Interviewer: How does a binder grip a surface that mixes greasy side chains with a cluster of acids? That is the problem at this largely helical site on an HPt domain-containing protein from the Terrabacteria group.

The target is: MDRSYLEGNGVDVNAGLELLGDMDMYNETMGDFLEEINEKLPKLVEYKNNNDMPNYAIIVHSIKSDSKYLGFTKLAELAYNHEMKSKANDTSYVNANYDELQKEIDRIIKIIKEYLG

The starting nanobody, numbered sequentially along its chain, is: EVQLQASGGGFVQPGGSLRLSCAASGSTTSINGIGWFRQAPGKEREFVSAIVYSSSSISYYADSVKGRFTISRDNSKNTVYLQMNSLRAEDTATYYCAPFRVLRPGGKYGYWGQGTQVTVSS

Folding the sequences together gives this model.
């Protein structure tokens, strides 16, 4: 798949290239994101279910940072909101809004898999 | 496969300087950047600095070394340097270079060579 596939799905490839330099580094980093998110998601779910807001905040902070490197603008915004609310120990927000975050993570995972082939 | 060799360590007083070298050989086109990492006795290995080989040659630094360390790459692109200035006792560690991945700055690298010892002591 080419970069127009990513752009058609709301990925800001240009913002990613400003941080990563070229498409070879971008594509390598895309693969690393997929591998890292598979490790982070089970932990994120565990921390949400246990109301472990300090560790939850650590995970969504990392998802936000990783998303910015690749131009996943919507995921970065959602992860930022979850980071701020979990740092404030707002378990009600996190529980009420977790499904929207999970849906966006799942959407991004699907995009990455189709893009990398 | 790529082989990476760190060198240039030594014994230096606080406030001093050293320049480390990471020489790459073998399949150098298989890597998109070089990172420097360090490990003090009894501590986990930590990220220090990295340079990516993109046309922009973007550089990264851990907060603890910003403003004191400078990473660079030579014209042949086979050697990466870490210029370490204003050294402190806390910089004492074995320094390693490895292929760098942006999302894994302290992560799972397979190429940890011998490293080079830096000792900062009065």
């Amino acid at each position: 798949m080419d970069r127009s596939y990513l752009e058609g799905n709301g990925v800001d490839v240009n913002a990613g290239l400003e941080l990563l330099g070229d498409m070879d580094m971008y594509n390598e980093t895309m693969g690393d994101f997929l591998e890292e998110i598979n490790e982070k998601l089970p932990k994120l779910v565990e921390y949400k279910n246990n109301n472990d807001m300090p560790n939850y905040a650590i995970i969504v902070h990392s998802i936000k940072s990783d998303s910015k490197y690749l131009g996943f603008t919507k995921l970065a915004e959602l992860a930022y909101n979850h980071e701020m609310k979990s740092k404030a120990n707002d378990t009600s927000y996190v529980n009420a809004n977790y499904d929207e975050l999970q849906k966006e993570i799942d959407r991004i995972i699907k995009i990455i898999k189709e893009y990398l082939g | 496969e790529v082989q990476l060799q760190a060198s240039g360590g030594g014994f230096v007083q606080p406030g001093g300087s050293l320049r480390l070298s990471c020489a790459a050989s073998g399949s150098t086109t298989s890597i998109n950047g070089i990172g420097w990492f360090r490990q003090a006795p009894g501590k986990e290995r930590e990220f220090v600095s990295a340079i990516v080989y993109s046309s922009s040659s973007i550089s990264y630094y851990a907060d603890s070394v910003k403003g004191r360390f400078t990473i660079s790459r030579d014209n042949s692109k086979n050697t990466v340097y870490l210029q370490m200035n204003s050294l402190r006792a806390e910089d004492t560690a074995t320094y390693y270079c490895a292929p760098f991945r942006v999302l894994r700055p302290g992560g799972k690298y397979g190429y940890w060579g011998q490293g080079t010892q830096v000792t900062v002591s009065s």

Designer: It must cover the nonpolar patch while leaving the carboxylates either partners or water. All the structures and binding effects I describe are computed, not measured.

Interviewer: Take R104P. In the binder's CDR3, R104 forms salt bridges with target E35 and E36. My colleague expects weaker binding. Do you agree?

Designer: Yes, it is predicted to be far weaker, with no reliable pose. Proline removes the positive charge and restricts the backbone, and either could matter.

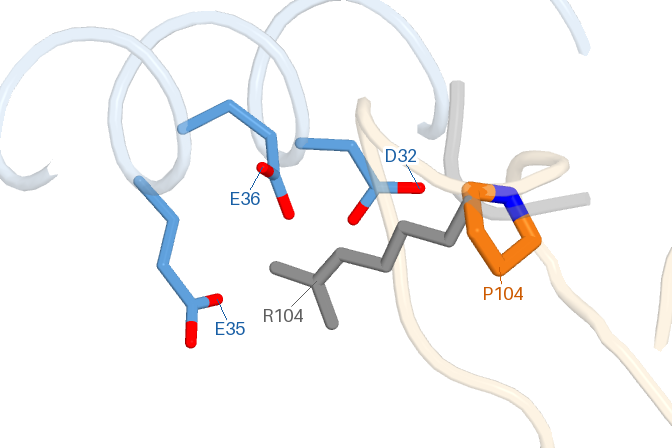
R104P overlaid on the earlier pose, with the old side chain gray, the new one orange, and target D32, E35 and E36 blue. In every panel, a dashed line is a polar contact in that particular model; some don't hold up in repeat predictions, and the text doesn't count them.

Interviewer: In CDR2, I58 rests against target L19 and L20. Which way does affinity move with I58T?

Designer: Sharply downward in the prediction, and the mutant's placement is uncertain. Smaller, more polar threonine probably covers those leucines poorly.

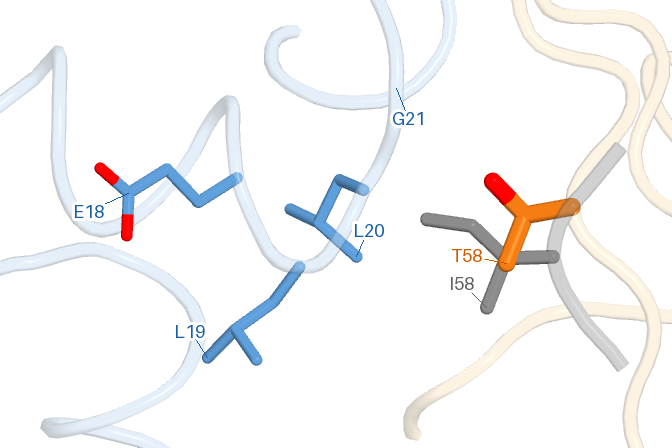
I58T beside target E18, L19, L20 and G21.

Interviewer: N32, in CDR1, touches target M25 and hydrogen-bonds to E28. Would you expect N32D to destabilise the complex?

Designer: Yes, severely, according to the model, which finds no convincing pose. Aspartate likely replaces a hydrogen-bond donor with a charge that repels E28.

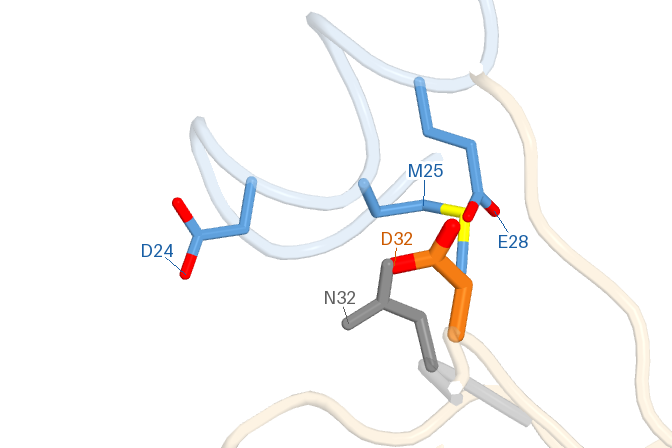
N32D overlaid on the earlier pose, near target D24, M25 and E28.

Interviewer: N32F/S54K/R104H changes that asparagine, the salt-bridging arginine, and CDR2's S54, which lies against target G21. Would it disrupt binding?

Designer: Yes, predicted binding weakens, and no clear pose emerges. Mostly neutral histidine may not sustain the salt bridges, but the swaps cannot be judged separately.

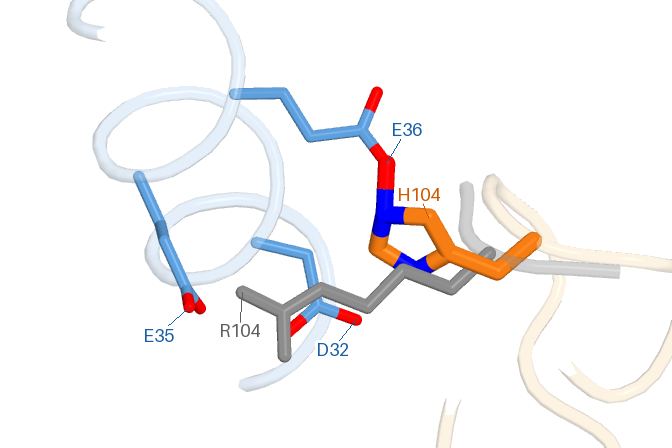
R104H beside target D32, E35 and E36.

Interviewer: In T29S/V52T/V102P, the binder's T29 has no steady contact, V52 touches target M25, and V102 touches target L20 and Y69. Is my colleague right to expect poorer binding?

Designer: No, it is predicted to bind more strongly and becomes the running best. S29 still lacks a steady contact, T52 keeps M25, and P102 adds M25 to valine's partners. Binder N32 and S54 also reach target D24 and D22, respectively. Proline may hold CDR3 in a suitable shape, though no swap is isolated.

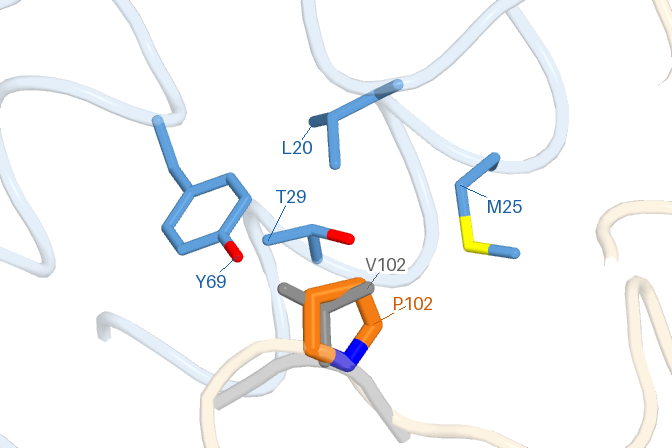
V102P among target L20, M25, T29 and Y69.

Interviewer: Binder S54 now touches target G21 and D22, S56 grazes G21, and R101 pairs with target E28 and D32. Where does affinity go with S54R/S56G/R101G?

Designer: Far downward, as modelled, without a trustworthy pose. Losing R101's salt bridges is a plausible cause, as are crowding at 54 and looser loops.

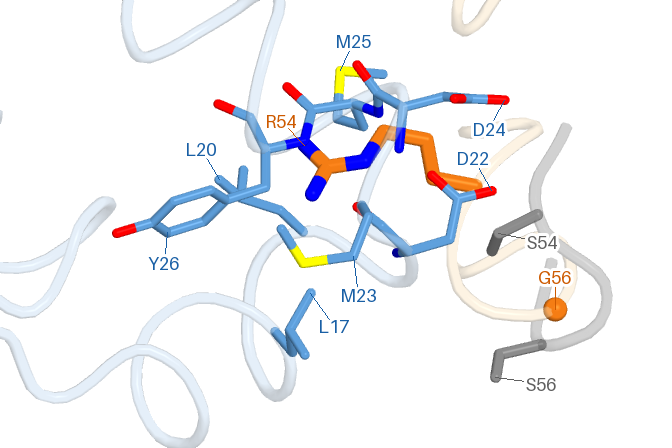
S54R and S56G overlaid on the earlier pose, near target L20, D22, D24 and M25.

Interviewer: Binder N32 meets target D24, M25 and E28, I58 covers target L19 through G21, and Y109 brushes target D32. Would N32V/I58Y/Y109R destabilise the complex?

Designer: Yes, a large loss is predicted, and the geometry is unresolved. Valine's side chain cannot hydrogen-bond to E28, and tyrosine may be too bulky at 58.

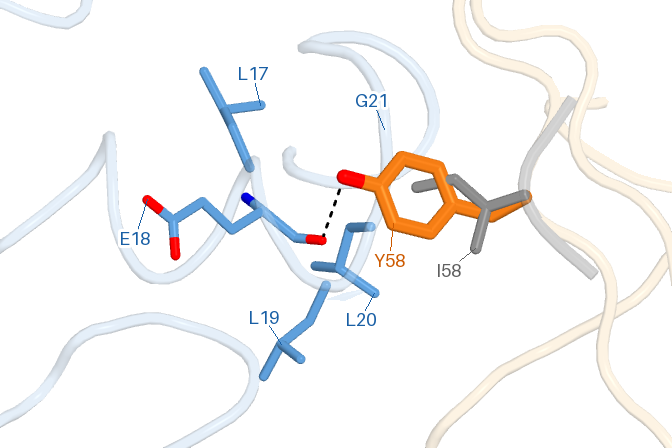
I58Y beside target L17 through G21.

Interviewer: P102Q/R104H/Y109K replaces the proline on target L20, M25 and Y69, the arginine now bridging target D32, E35 and E36, and that peripheral tyrosine. Would it disrupt binding?

Designer: Yes, predicted binding falls heavily, with no dependable pose. Nonpolar packing and charge pairing may suffer together.

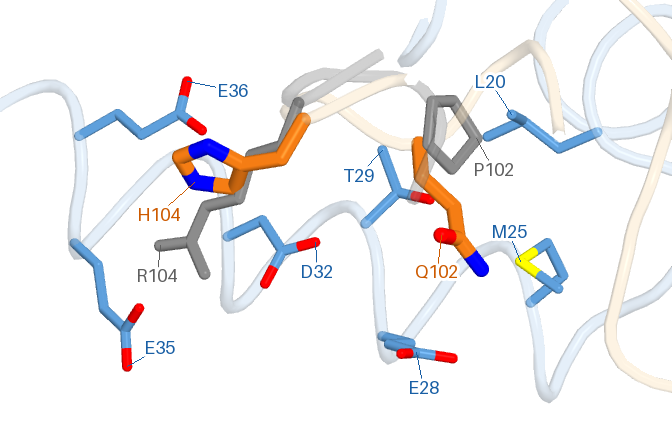
P102Q and R104H near target L20, M25, D32, E35 and E36.

Interviewer: G33, in CDR1, only just reaches target M25. My colleague thinks G33A binds more poorly. Your opinion?

Designer: No, it binds more strongly in the prediction, so A33 joins the running best. Alanine settles against M25, although binder I58 loses its contact with target L20. The added methyl probably fills a small gap beside the methionine.

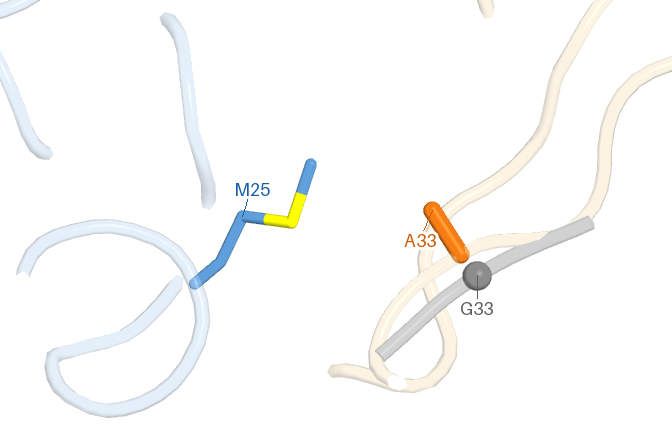
G33A beside target M25.

Interviewer: Back to binder R104 and its salt bridges to target D32, E35 and E36. Which way does R104K move affinity?

Designer: Predicted affinity stays about level, and the running best keeps arginine. Lysine bridges E35 and E36 and still touches D32, while binder R101 stops packing against D32. A positive charge on a long side chain seems to be the main requirement.

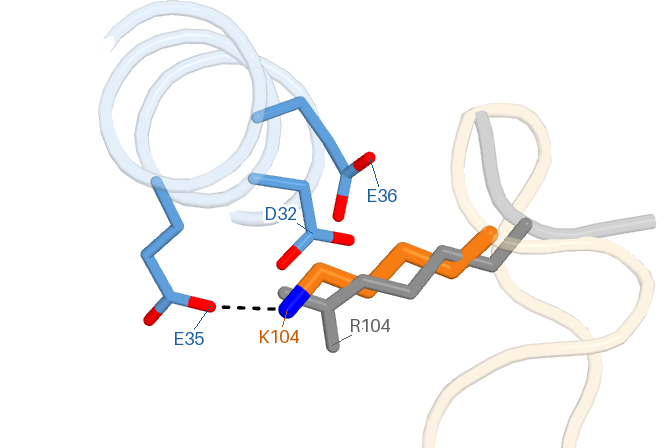
R104K beside target D32, E35 and E36.

Interviewer: Binder N32 still lies against target D24 and M25 and bonds to E28. Would N32F alone destabilise the complex?

Designer: Yes, the modelled complex is less stable. Phenylalanine keeps only M25. Binder A33 and T52 lose M25, S54 trades target D22 for M25, and S55 and S56 pick up target D22 and G21, respectively. That rearrangement apparently cannot repay the lost hydrogen bond and packing.

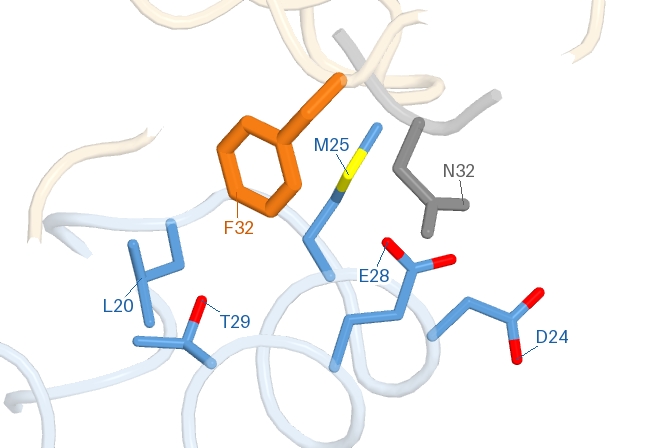
N32F near target D24, M25 and E28.

Interviewer: Binder T52 touches target M25, S54 touches G21 and D22, and CDR3's F100 skims M25 and E28. Would T52I/S54T/F100Y disrupt binding?

Designer: Yes, badly, the model says. I52 adds target L20, T54 loses D22, Y100 skims M25 and target Y69, and binder R101 stops packing against target D32. These modest shifts don't explain so large a drop.

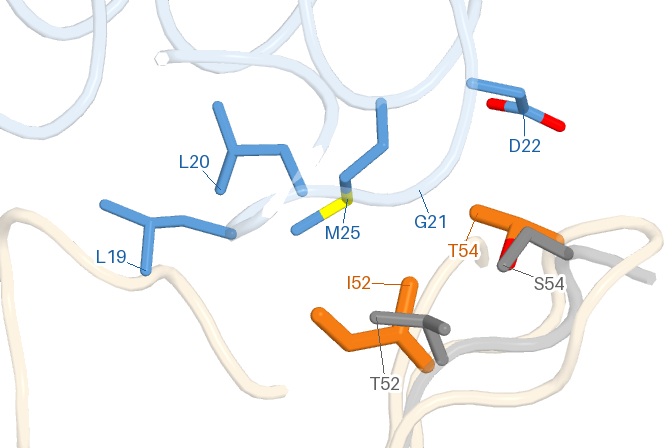
T52I and S54T near target L20, G21, D22 and M25.

Interviewer: S30P/S54N/L103P alters S54 again, plus S30, which grazes target E28, and L103, which nestles among target T29, D32, F33, D66 and Y69. Does it bind more poorly, as my colleague suspects?

Designer: Yes, far more poorly by prediction, with no credible pose. Proline probably cannot fill leucine's niche, though the other swaps may contribute.

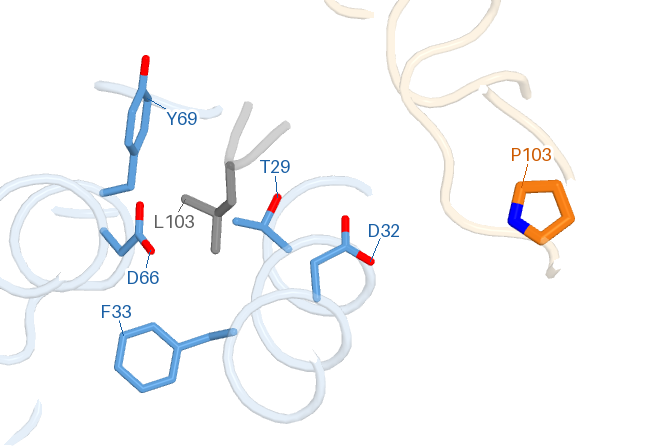
L103P overlaid on the earlier pose, among target T29, D32, F33, D66 and Y69.

Interviewer: Binder T52 sits against target M25. Where does T52W take affinity?

Designer: Steeply downward, as computed. Tryptophan touches target L20 and M25 and hydrogen-bonds to L20's backbone, but binder A33 loses M25, and S54 loses target G21 and D22. The large ring seems to make its contacts at its neighbours' expense.

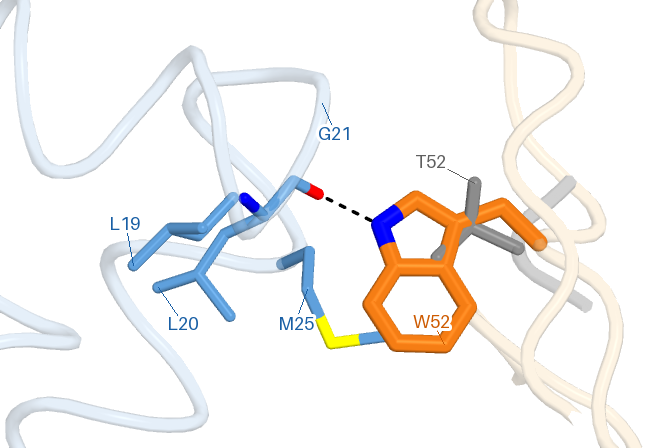
T52W beside target L19, L20, G21 and M25.

Interviewer: T52N/S54Y/F100Y revisits the threonine on target M25, the serine on G21 and D22, and the phenylalanine skimming M25 and E28. Would it destabilise the complex?

Designer: Yes, predicted stability drops greatly. N52 keeps M25 and hydrogen-bonds to D22, while Y54 moves to target D24 and E28. Binder I58 and Y60 gain contacts too, but N32 and A33 both lose M25, and N32 loses D24. Dislodging CDR1 may outweigh the gains.

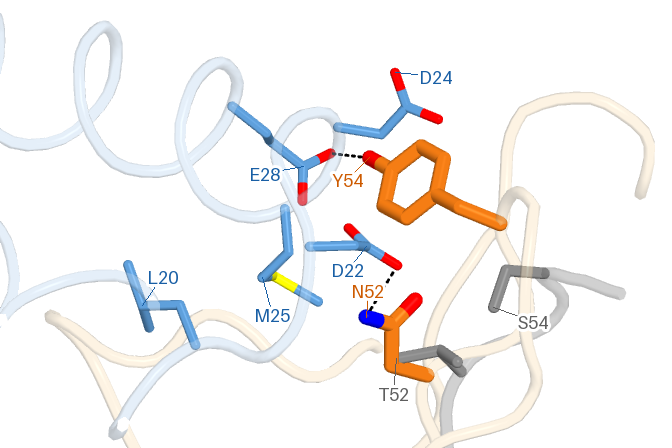
T52N and S54Y, with the old binder overlaid on the new pose, near target D22, D24, M25 and E28.

Interviewer: Binder S56 now hydrogen-bonds to the backbone of target G21, I58 touches that glycine, and T52 touches M25. Would T52P/S56I/I58E disrupt binding?

Designer: Yes, the predicted loss is large and the placement unreliable. Isoleucine lacks serine's hydroxyl, proline may distort CDR2, and glutamate brings negative charge toward an acidic target.

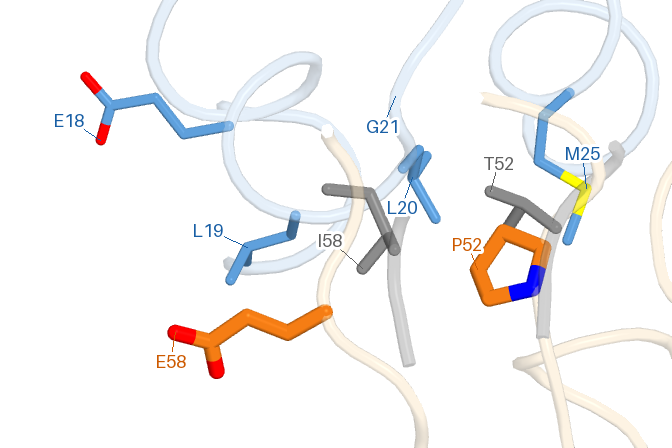
T52P and I58E near target E18, L19, L20, G21 and M25.

Interviewer: N32Y replaces the asparagine contacting target D24, M25 and E28. My colleague expects poorer binding. Is that so?

Designer: Yes, much poorer in the model. Tyrosine touches the same residues but lacks the E28 hydrogen bond, while binder T52 and R101 lose packing on target M25 and D32, respectively. The position seems to suit a small, neutral donor.

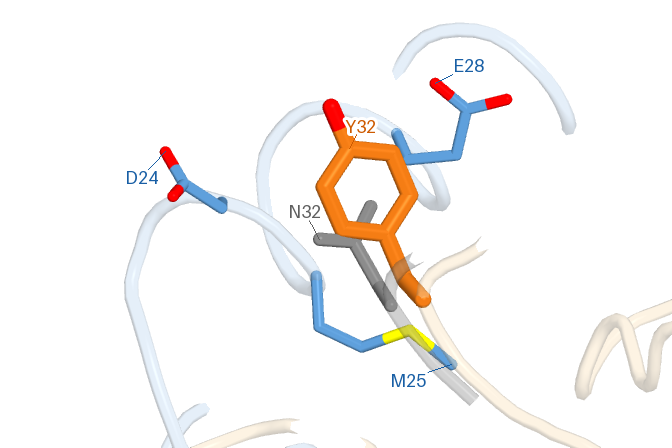
N32Y beside target D24, M25 and E28.

Interviewer: Binder L103 sits among target T29, D32, F33, D66 and Y69. Which direction does affinity take with L103Y?

Designer: Far downward in the prediction, with no settled pose. The niche is probably too tight for a rigid ring tipped with a hydroxyl.

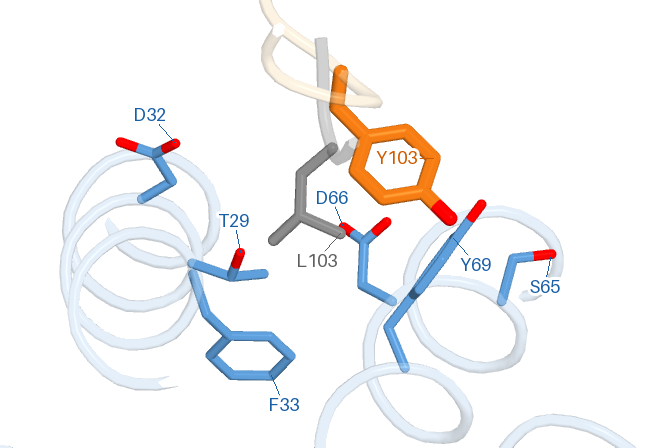
L103Y overlaid on the earlier pose, among target T29, D32, F33, D66 and Y69.

Interviewer: Which design comes out best overall?

Designer: The T29S/G33A/V52T/V102P mutant. It is predicted to bind far better than the start, with moderate confidence in its interface.

Its sequence is: EVQLQASGGGFVQPGGSLRLSCAASGSTSSINAIGWFRQAPGKEREFVSAITYSSSSISYYADSVKGRFTISRDNSKNTVYLQMNSLRAEDTATYYCAPFRPLRPGGKYGYWGQGTQVTVSS

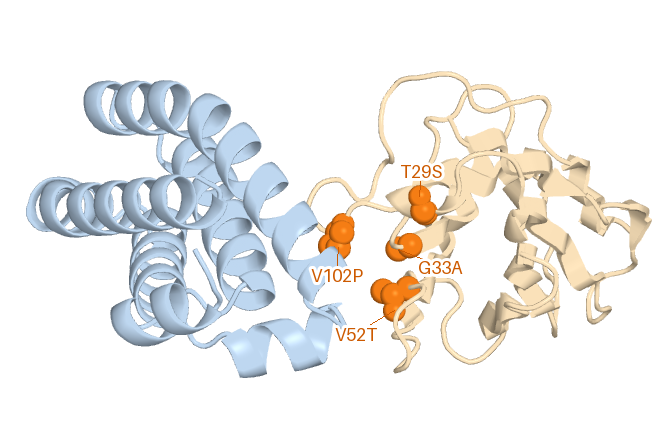
The final complex, with the target pale blue, the binder pale orange, and side chains that differ from the start as orange spheres.

Interviewer: So what does this target want from a binder?

Designer: In CDR3, the predictions favor leucine at 103, beside target F33 and Y69, with positive charges nearby. That means arginine or lysine at 104 for target E35 and E36, and probably arginine at 101 for target E28 and D32.

Around target M25 they favor compact binder residues: alanine at 33, asparagine at 32 bonding to target E28, and threonine at 52 with proline at 102, a pair supported only within a combined mutant. Along target L19 to D22, the best model keeps the binder's S54, S56, nonpolar I58 and framework Y60, which no mutant varies.

They argue against an acid at binder position 32, aromatic bulk at 32, 52 or 103, and losing the charge at 104. Judge a new contact by what it costs the neighbouring ones, especially those on target M25.